The target is the bacterial damage-inducible protein DinB.

Target sequence: MLVAYYLRLFHFDHWANLEVVASLGTCPQVPESAVALLSHYLQEQWVAHGLLTTGEAADRNGLKDLSLSECIAEIGKLERTWREYLTGKSDADFESSFEYINAAGKPTQRFVSDLLTDIVDHGTYHRGQIATLVRASGGEPAKTWFTRWVKETARGMK

Starting minibinder sequence: MDEREKIEILIKIVERIVKKKGSDPDDYEVIEEIVKVVKKIAKKSGNPSQIKIILALIKEILEILK

Structure prediction before any mutation:
């Protein structure tokens, strides 16, 4: 069932975000640019959630740079929010499309499955950028790709 | 008492609270993932940034337990 697939994918995303937090903690000084990237992609998840639940895009111009502590709180809120959203969905819901009005005022159509996949893919992209900044700052960059998570957590692995 | 020892005491207190308080299985799974990250950070050198991060993570565990 597709619900189990997406729950697993978003469980990976939550783990990956926590690993980023851990890697930032290895830096002598937390790079502000890395926190800004984390803040950005976490808040993009709220924008995507709003599109799925209300059909309206949140105003991206109102997004603020979150502190690291605020990002940690958002990671927790987003985990609960996505788990709740996904648990209520059927295969037909995931395979459906929806329409929303983009920033240019035009109707745009997207598949639910594509948006959900993009959330996780977009997070992985930015976590790669964060890993580079962590390394440049003297920290230990996190390895946050999907099969890394599978090896560390699946089938009784630590 | 150094900062690492204080953090280890906080972790033990949090683990005791989690055992005492009932929560749904999904919440326990999330809490366990957060605890693993806290322990991972606590194994590194104890700089002020690490302490702030650990306290923020512990706060998230307590929010789940509310």
């Amino acid at each position: 069932m597709l619900v189990a697939y997406y729950l697993r994918l978003f469980h990976f995303d939550h783990w990956a975000n926590l690993e980023v937090v851990a890697s930032l903690g290895t830096c002598p000084q937390v790079p502000e640019s890395a926190v800004a990237l984390l803040s950005h992609y976490l808040q993009e998840q709220w924008v995507a959630h709003g599109l799925l639940t209300t059909g309206e895009a949140a105003d991206r111009n109102g997004l603020k740079d979150l502190s690291l502590s605020e990002c940690i709180a958002e990671i927790g809120k987003l985990e609960r929010t996505w788990r709740e959203y996904l648990t209520g969905k059927s295969d037909a819901d995931f395979e459906s499309s929806f329409e929303y009005i983009n920033a240019a005022g035009k109707p745009t159509q997207r598949f639910v499955s594509d948006l959900l996949t993009d959330i996780v893919d977009h997070g992985t992209y930015h976590r790669g950028q964060i890993a580079t900044l962590v390394r440049a700052s003297g920290g230990e960059p996190a390895k946050t790709w999907f099969t890394r998570w599978v090896k560390e957590t699946a089938r009784g692995m630590k | 008492m150094d900062e690492r020892e204080k953090i280890e005491i906080l972790i033990k207190i949090v683990e005791r609270i989690v055992k005492k308080k009932g929560s749904d299985p999904d919440d326990y799974e999330v809490i366990e993932e957060i605890v693993k990250v806290v322990k991972k950070i606590a194994k590194k050198s104890g700089n002020p940034s690490q302490i702030k991060i650990i306290l923020a993570l512990i706060k998230e565990i307590l929010e789940i337990l509310k």

Every structure and outcome here is computed, so each ranking reflects a prediction and not a laboratory measurement.

The first mutant changes L to F at position 57, in the binder's third helix, and ranks far worse than the starting design. L57 rests against the target's I72, whereas the mutant cannot be placed on the target with any confidence. Both side chains are hydrophobic, which suggests that a rigid aromatic ring does not fit the space available to leucine. The starting design is kept.

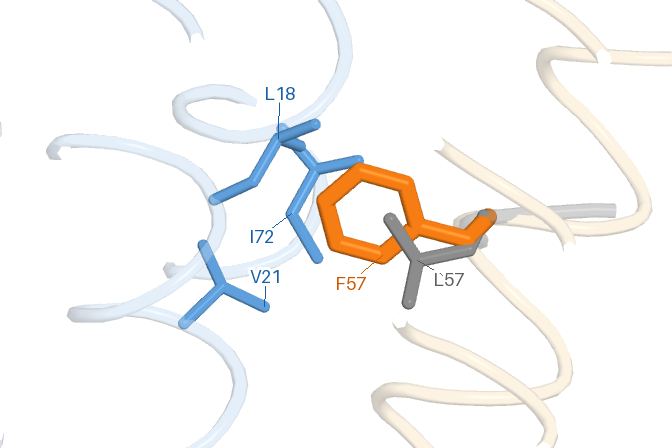
L to F at position 57, overlaid on the earlier design's pose beside the target's L18, V21 and I72, with the old side chain gray, the new one orange and target residues blue. In every panel, a dashed line is a polar contact in that particular model; the text follows the consensus of the predictions, so the two can differ.

Two replacements come next, V to L at position 37 in the second helix and S to N at position 49 in the third, and together they rank better. V37 contacts the target's L18 and A22, while the longer L37 settles against L18 alone. S49 only grazes the target's P28 and V30, but N49 lies against V30. Elsewhere, the binder's I53 gains contact with the target's V21 and I72, its Q50 loses a hydrogen bond to the backbone of target G25, and its A56 leaves target S69. Closer hydrophobic packing may explain the gain, although neither replacement can be credited separately. Both are carried forward.

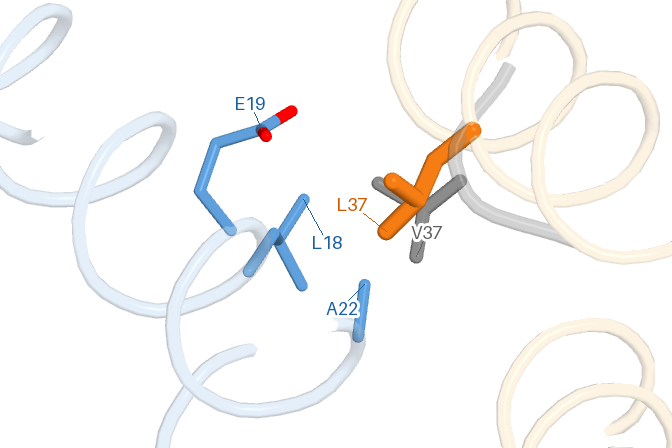
V to L at position 37, with the target's L18, E19 and A22.

Changing E to S at position 29 and I to L at position 41, both in the second helix, gives a mutant that ranks far worse than the best design so far. E29 lies against the target's H11, which the short serine scarcely reaches. Residue 41 contacts the target's A22 in either form. The binder's N49 gains a hydrogen bond to the backbone of target P28, and its E60 shifts from target A73 to G76. Weaker packing on H11 is a plausible cost, but the change in branching at position 41 may also matter. Neither replacement is retained.

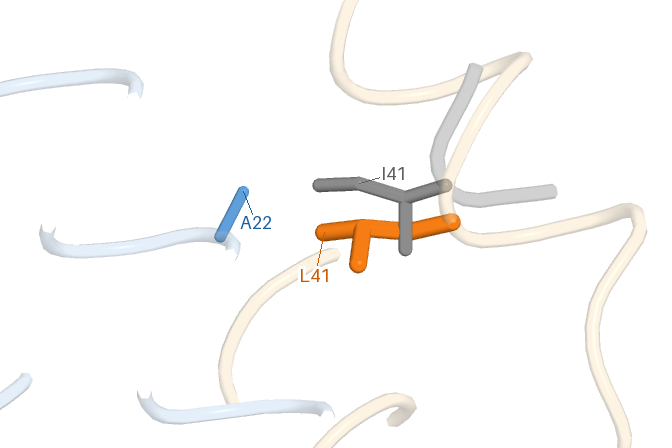
I to L at position 41, next to the target's A22.

With E to R at position 29 as its only replacement, the next mutant ranks better. Arginine preserves the packing that glutamate makes against the target's H11, adds a hydrogen bond to that histidine, and forms a salt bridge with the target's E79. The binder's N49 also acquires a hydrogen bond to the backbone of target C27. R29 does bring its positive charge close to the target's R83, but the new interactions appear to outweigh this repulsion. This mutant becomes the best design so far.

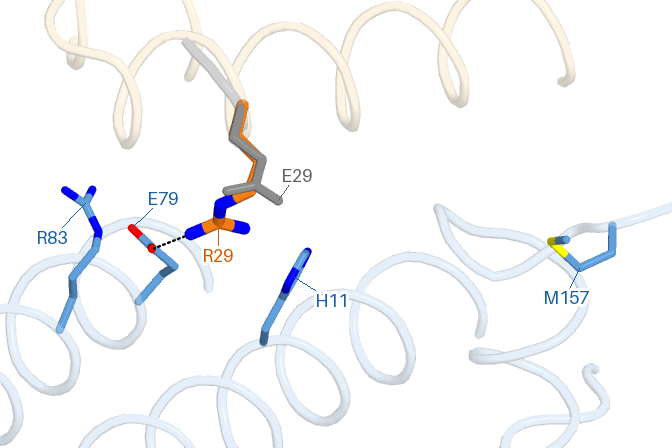
E to R at position 29, among the target's H11, E79, R83 and M157.

Replacing K with Y at position 44, in the second helix, ranks worse. K44 forms a salt bridge with E140 in a target loop, and the uncharged tyrosine makes only glancing contact there. The binder's Q50 recovers its hydrogen bond to the backbone of target G25, but this seems not to compensate for the lost charge pair. Lysine stays.

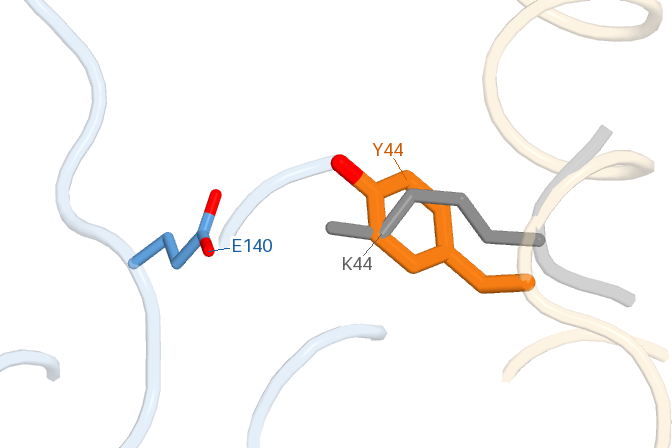
K to Y at position 44, beside the target's E140.

A mutant combining L to M at position 37 with L to H at position 57 ranks far worse. The two leucines meet the target's L18 and I72, respectively, and once they are replaced the prediction finds no reliable binding arrangement. Methionine is more flexible than leucine, and histidine brings a polar ring to a hydrophobic contact. The earlier phenylalanine result makes a ring at position 57 the natural suspect, though methionine may contribute. Both leucines remain.

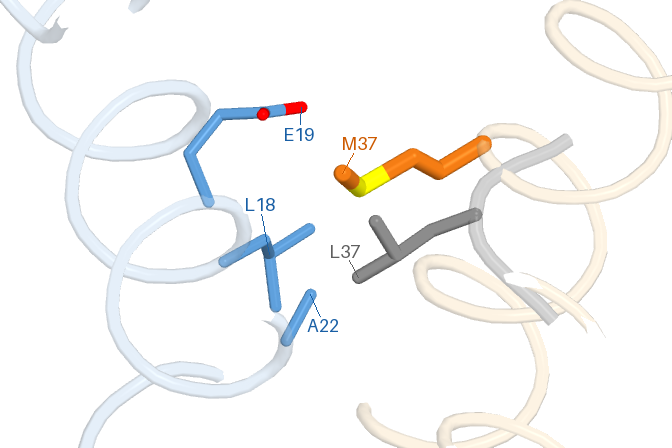
L to M at position 37, with the target's L18, E19 and A22.

The pairing of D to M at position 26, in the second helix, and Q to S at position 50, in the third, ranks far worse. Both D26 and M26 lie against the target's R83. Q50 rests on the target's G25, while S50 hydrogen bonds to that residue's backbone. The contacts do not readily account for so large a fall. Removing a negative charge beside R83 or shortening residue 50 could each be responsible, and the pair is discarded.

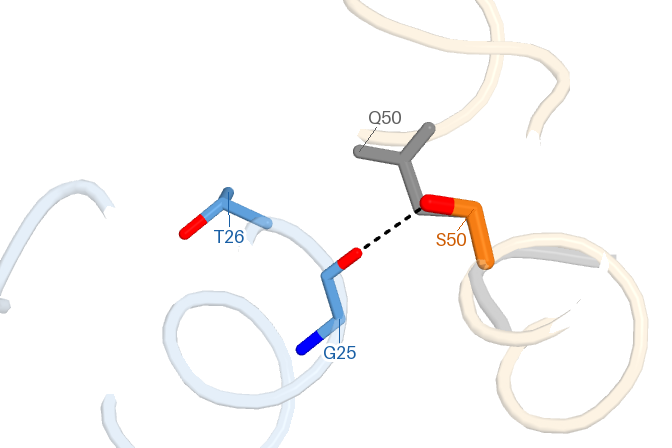
Q to S at position 50, near the target's G25 and T26.

When D to L at position 27 accompanies K to Y at position 36, both in the second helix, the mutant ranks far worse. D27 makes a salt bridge with the target's R83, and K36 just brushes the target's E152. The mutant's position on the target is too uncertain for its contacts to be read. Each replacement removes a charge complementary to its target neighbor, and the salt bridge may be the greater loss, but the two effects are not separated. The best design so far is unchanged.

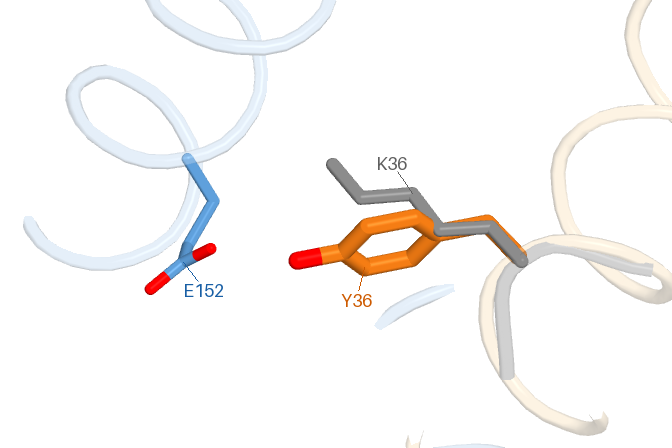
K to Y at position 36, beside the target's E152.

The replacement of A with K at position 56, in the third helix, ranks far worse. A56 sets its methyl group against the target's I72, and with lysine no dependable model of the complex emerges. The helix probably approaches the target too closely here to accommodate a long, charged side chain. Alanine is kept.

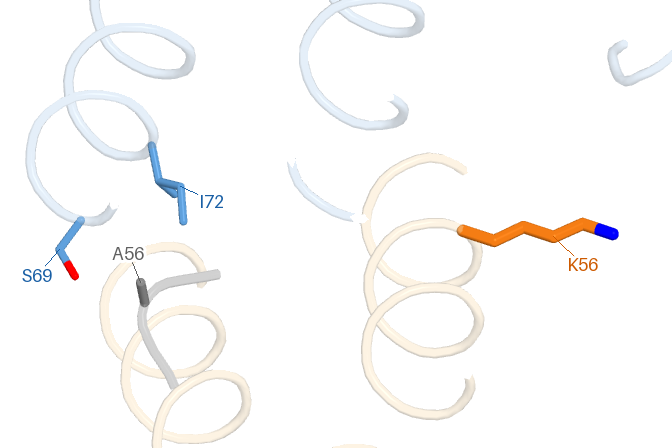
A to K at position 56, overlaid on the earlier design's pose with the target's S69 and I72.

Changing I to V at position 53, also in the third helix, leaves the ranking about the same. I53 reaches a hydrophobic patch formed by the target's V21, L68 and I72. Valine, shorter by a carbon, retains only V21, while the binder's N49 gains contact with target G25. A smaller branched side chain thus seems tolerable despite the reduced packing. It offers no advantage, so isoleucine stays.

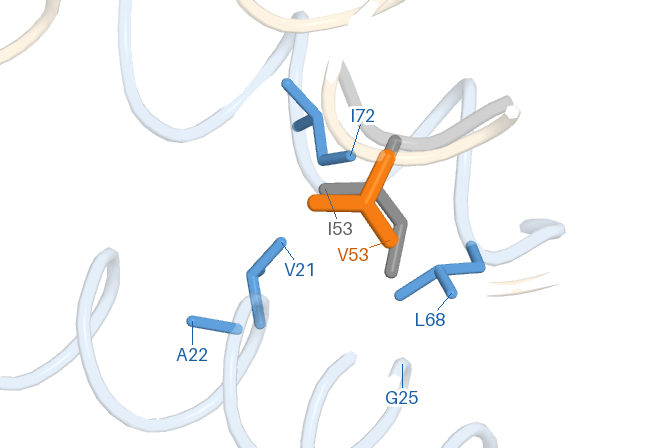
I to V at position 53, surrounded by the target's V21, A22, G25, L68 and I72.

A mutant with I to Y at position 34, in the second helix, ranks better. I34 hardly reaches the target's L18, whereas Y34 lies against both L18 and H14 and hydrogen bonds to the histidine. The neighboring binder residue E33 also comes into contact with target L18. Tyrosine appears to suit this mixed surface because it has a ring to fill unused space and a hydroxyl for a polar partner. Y34 joins the best design so far.

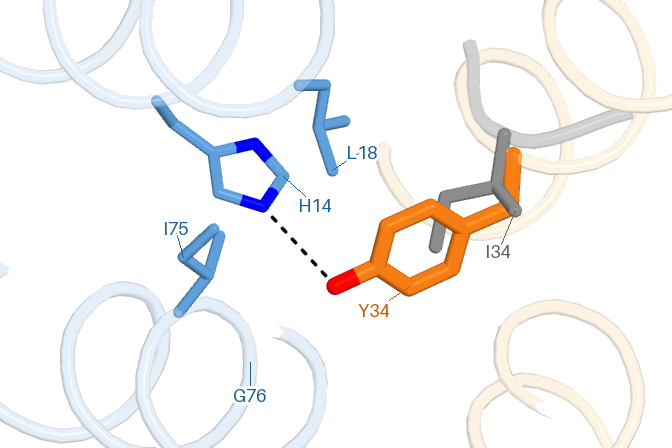
I to Y at position 34, with the target's H14, L18, I75 and G76.

Substituting F for I at position 53 ranks far worse. Phenylalanine keeps isoleucine's contacts with the target's V21 and L68 but exchanges I72 for G25, and the binder's E33 loses its contact with target L18. Losing I72 is unlikely to be the whole explanation, since valine gives it up with little effect. More probably, the bulky ring disturbs the way the binder sits on the target. The replacement is dropped.

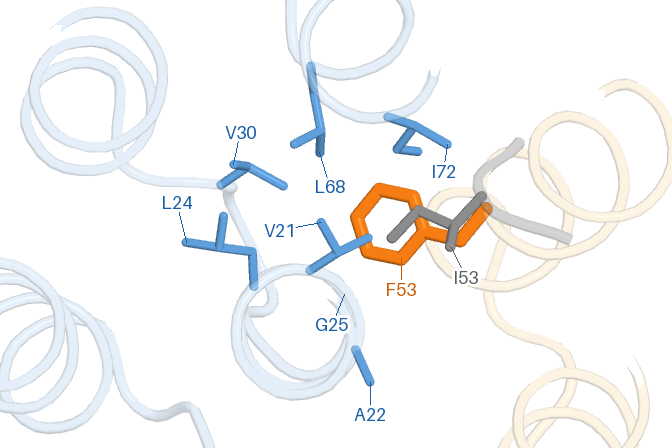
I to F at position 53, among the target's V21, A22, L24, G25, V30, L68 and I72.

With I to K at position 53, the mutant ranks far worse. Isoleucine's packing against the target's V21, L68 and I72 gives way to a complex that cannot be modelled with confidence. Burying a charge among these nonpolar residues would be costly. Taken with valine and phenylalanine, the result suggests that this position needs a hydrophobic side chain of modest size, and I53 is retained.

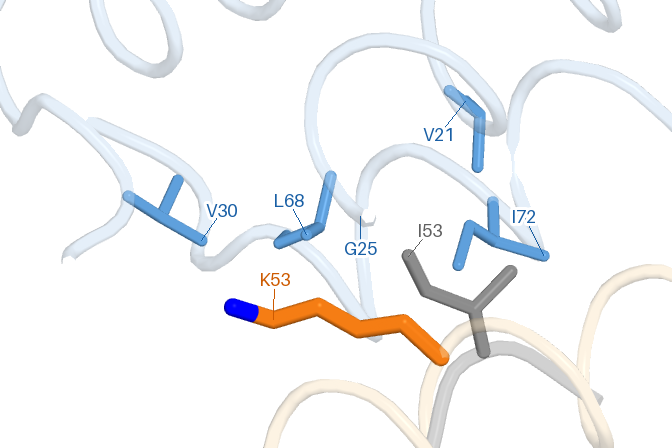
I to K at position 53, with the target's V21, G25, V30, L68 and I72.

The change of N to D at position 49 ranks worse. Aspartate has nearly the same shape as asparagine and still contacts the target's V30, but the hydrogen bond to the backbone of target C27 disappears. An amide can donate a hydrogen bond to a backbone carbonyl and a carboxylate cannot, which may account for the difference. N49 remains.

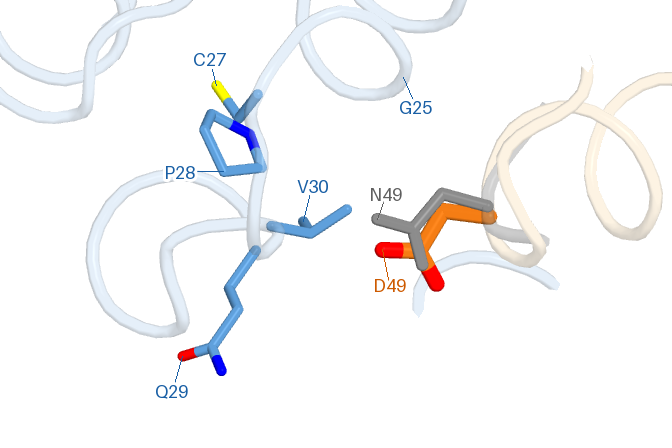
N to D at position 49, beside the target's G25, C27, P28, Q29 and V30.

For E to M at position 33, in the second helix, the ranking is essentially unchanged. E33 hydrogen bonds to the target's H14 and lies against L18. Methionine gives up the hydrogen bond, keeps L18 and adds contact with the target's W15. The extra nonpolar packing seems to balance the polar loss, and the best design so far keeps its glutamate.

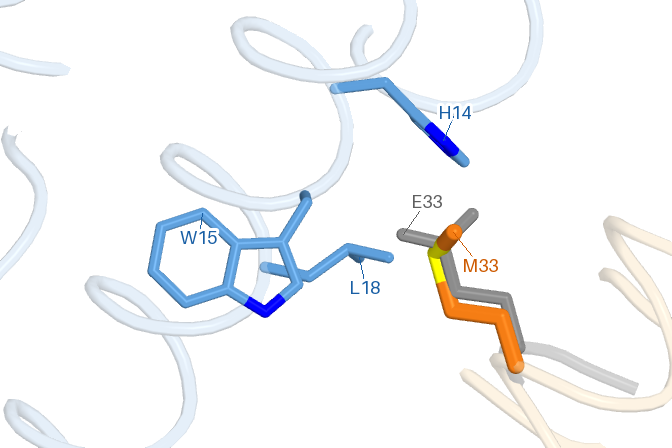
E to M at position 33, with the target's H14, W15 and L18.

Combining R to Y at position 4, in the first helix, with I to L at position 41 ranks worse. Residue 4 has no persistent contact with the target in either form, and residue 41 stays against the target's A22. The binder's N47, in a loop, gains a hydrogen bond to the backbone of target C27. These contacts leave the decline unexplained. Both mutants containing L41 lose ground, which casts suspicion on it, but it is never tested alone. Neither replacement is adopted.

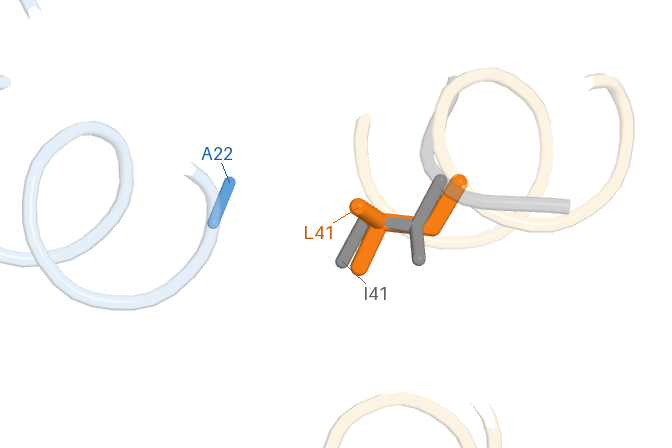
I to L at position 41, facing the target's A22.

The best design overall carries E to R at position 29, I to Y at position 34, V to L at position 37 and S to N at position 49. It ranks far better than the starting design, and its interface is predicted with confidence.

Final sequence: MDEREKIEILIKIVERIVKKKGSDPDDYRVIEEYVKLVKKIAKKSGNPNQIKIILALIKEILEILK

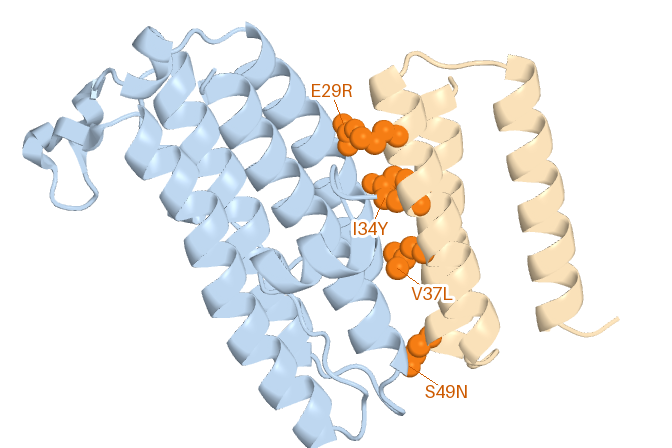
The whole final complex, with the target pale blue, the binder pale orange and the side chains that differ from the start as orange spheres.

Against this target, the predictions favor a binder whose second and third helices present closely fitting nonpolar side chains, flanked by complementary charges. On the second helix, they favor tyrosine at position 34 for the target's H14 and L18, and a long basic side chain at position 29 for its H11 and E79. Lysine at position 44 is preferred opposite target E140, while position 33 accepts glutamate or methionine. L37 against target L18, I41 against target A22, and D26 and D27 beside target R83 are worth keeping, although the evidence for them comes only from paired replacements.

On the third helix, the predictions favor isoleucine or valine at position 53, facing the target's V21, L68 and I72, together with alanine at position 56 and leucine at position 57. Asparagine at position 49 suits the target's loop around C27 and V30. The changes to avoid are rings at positions 53 and 57, lysine at positions 53 and 56, aspartate at position 49, and the removal of charges that pair with the target.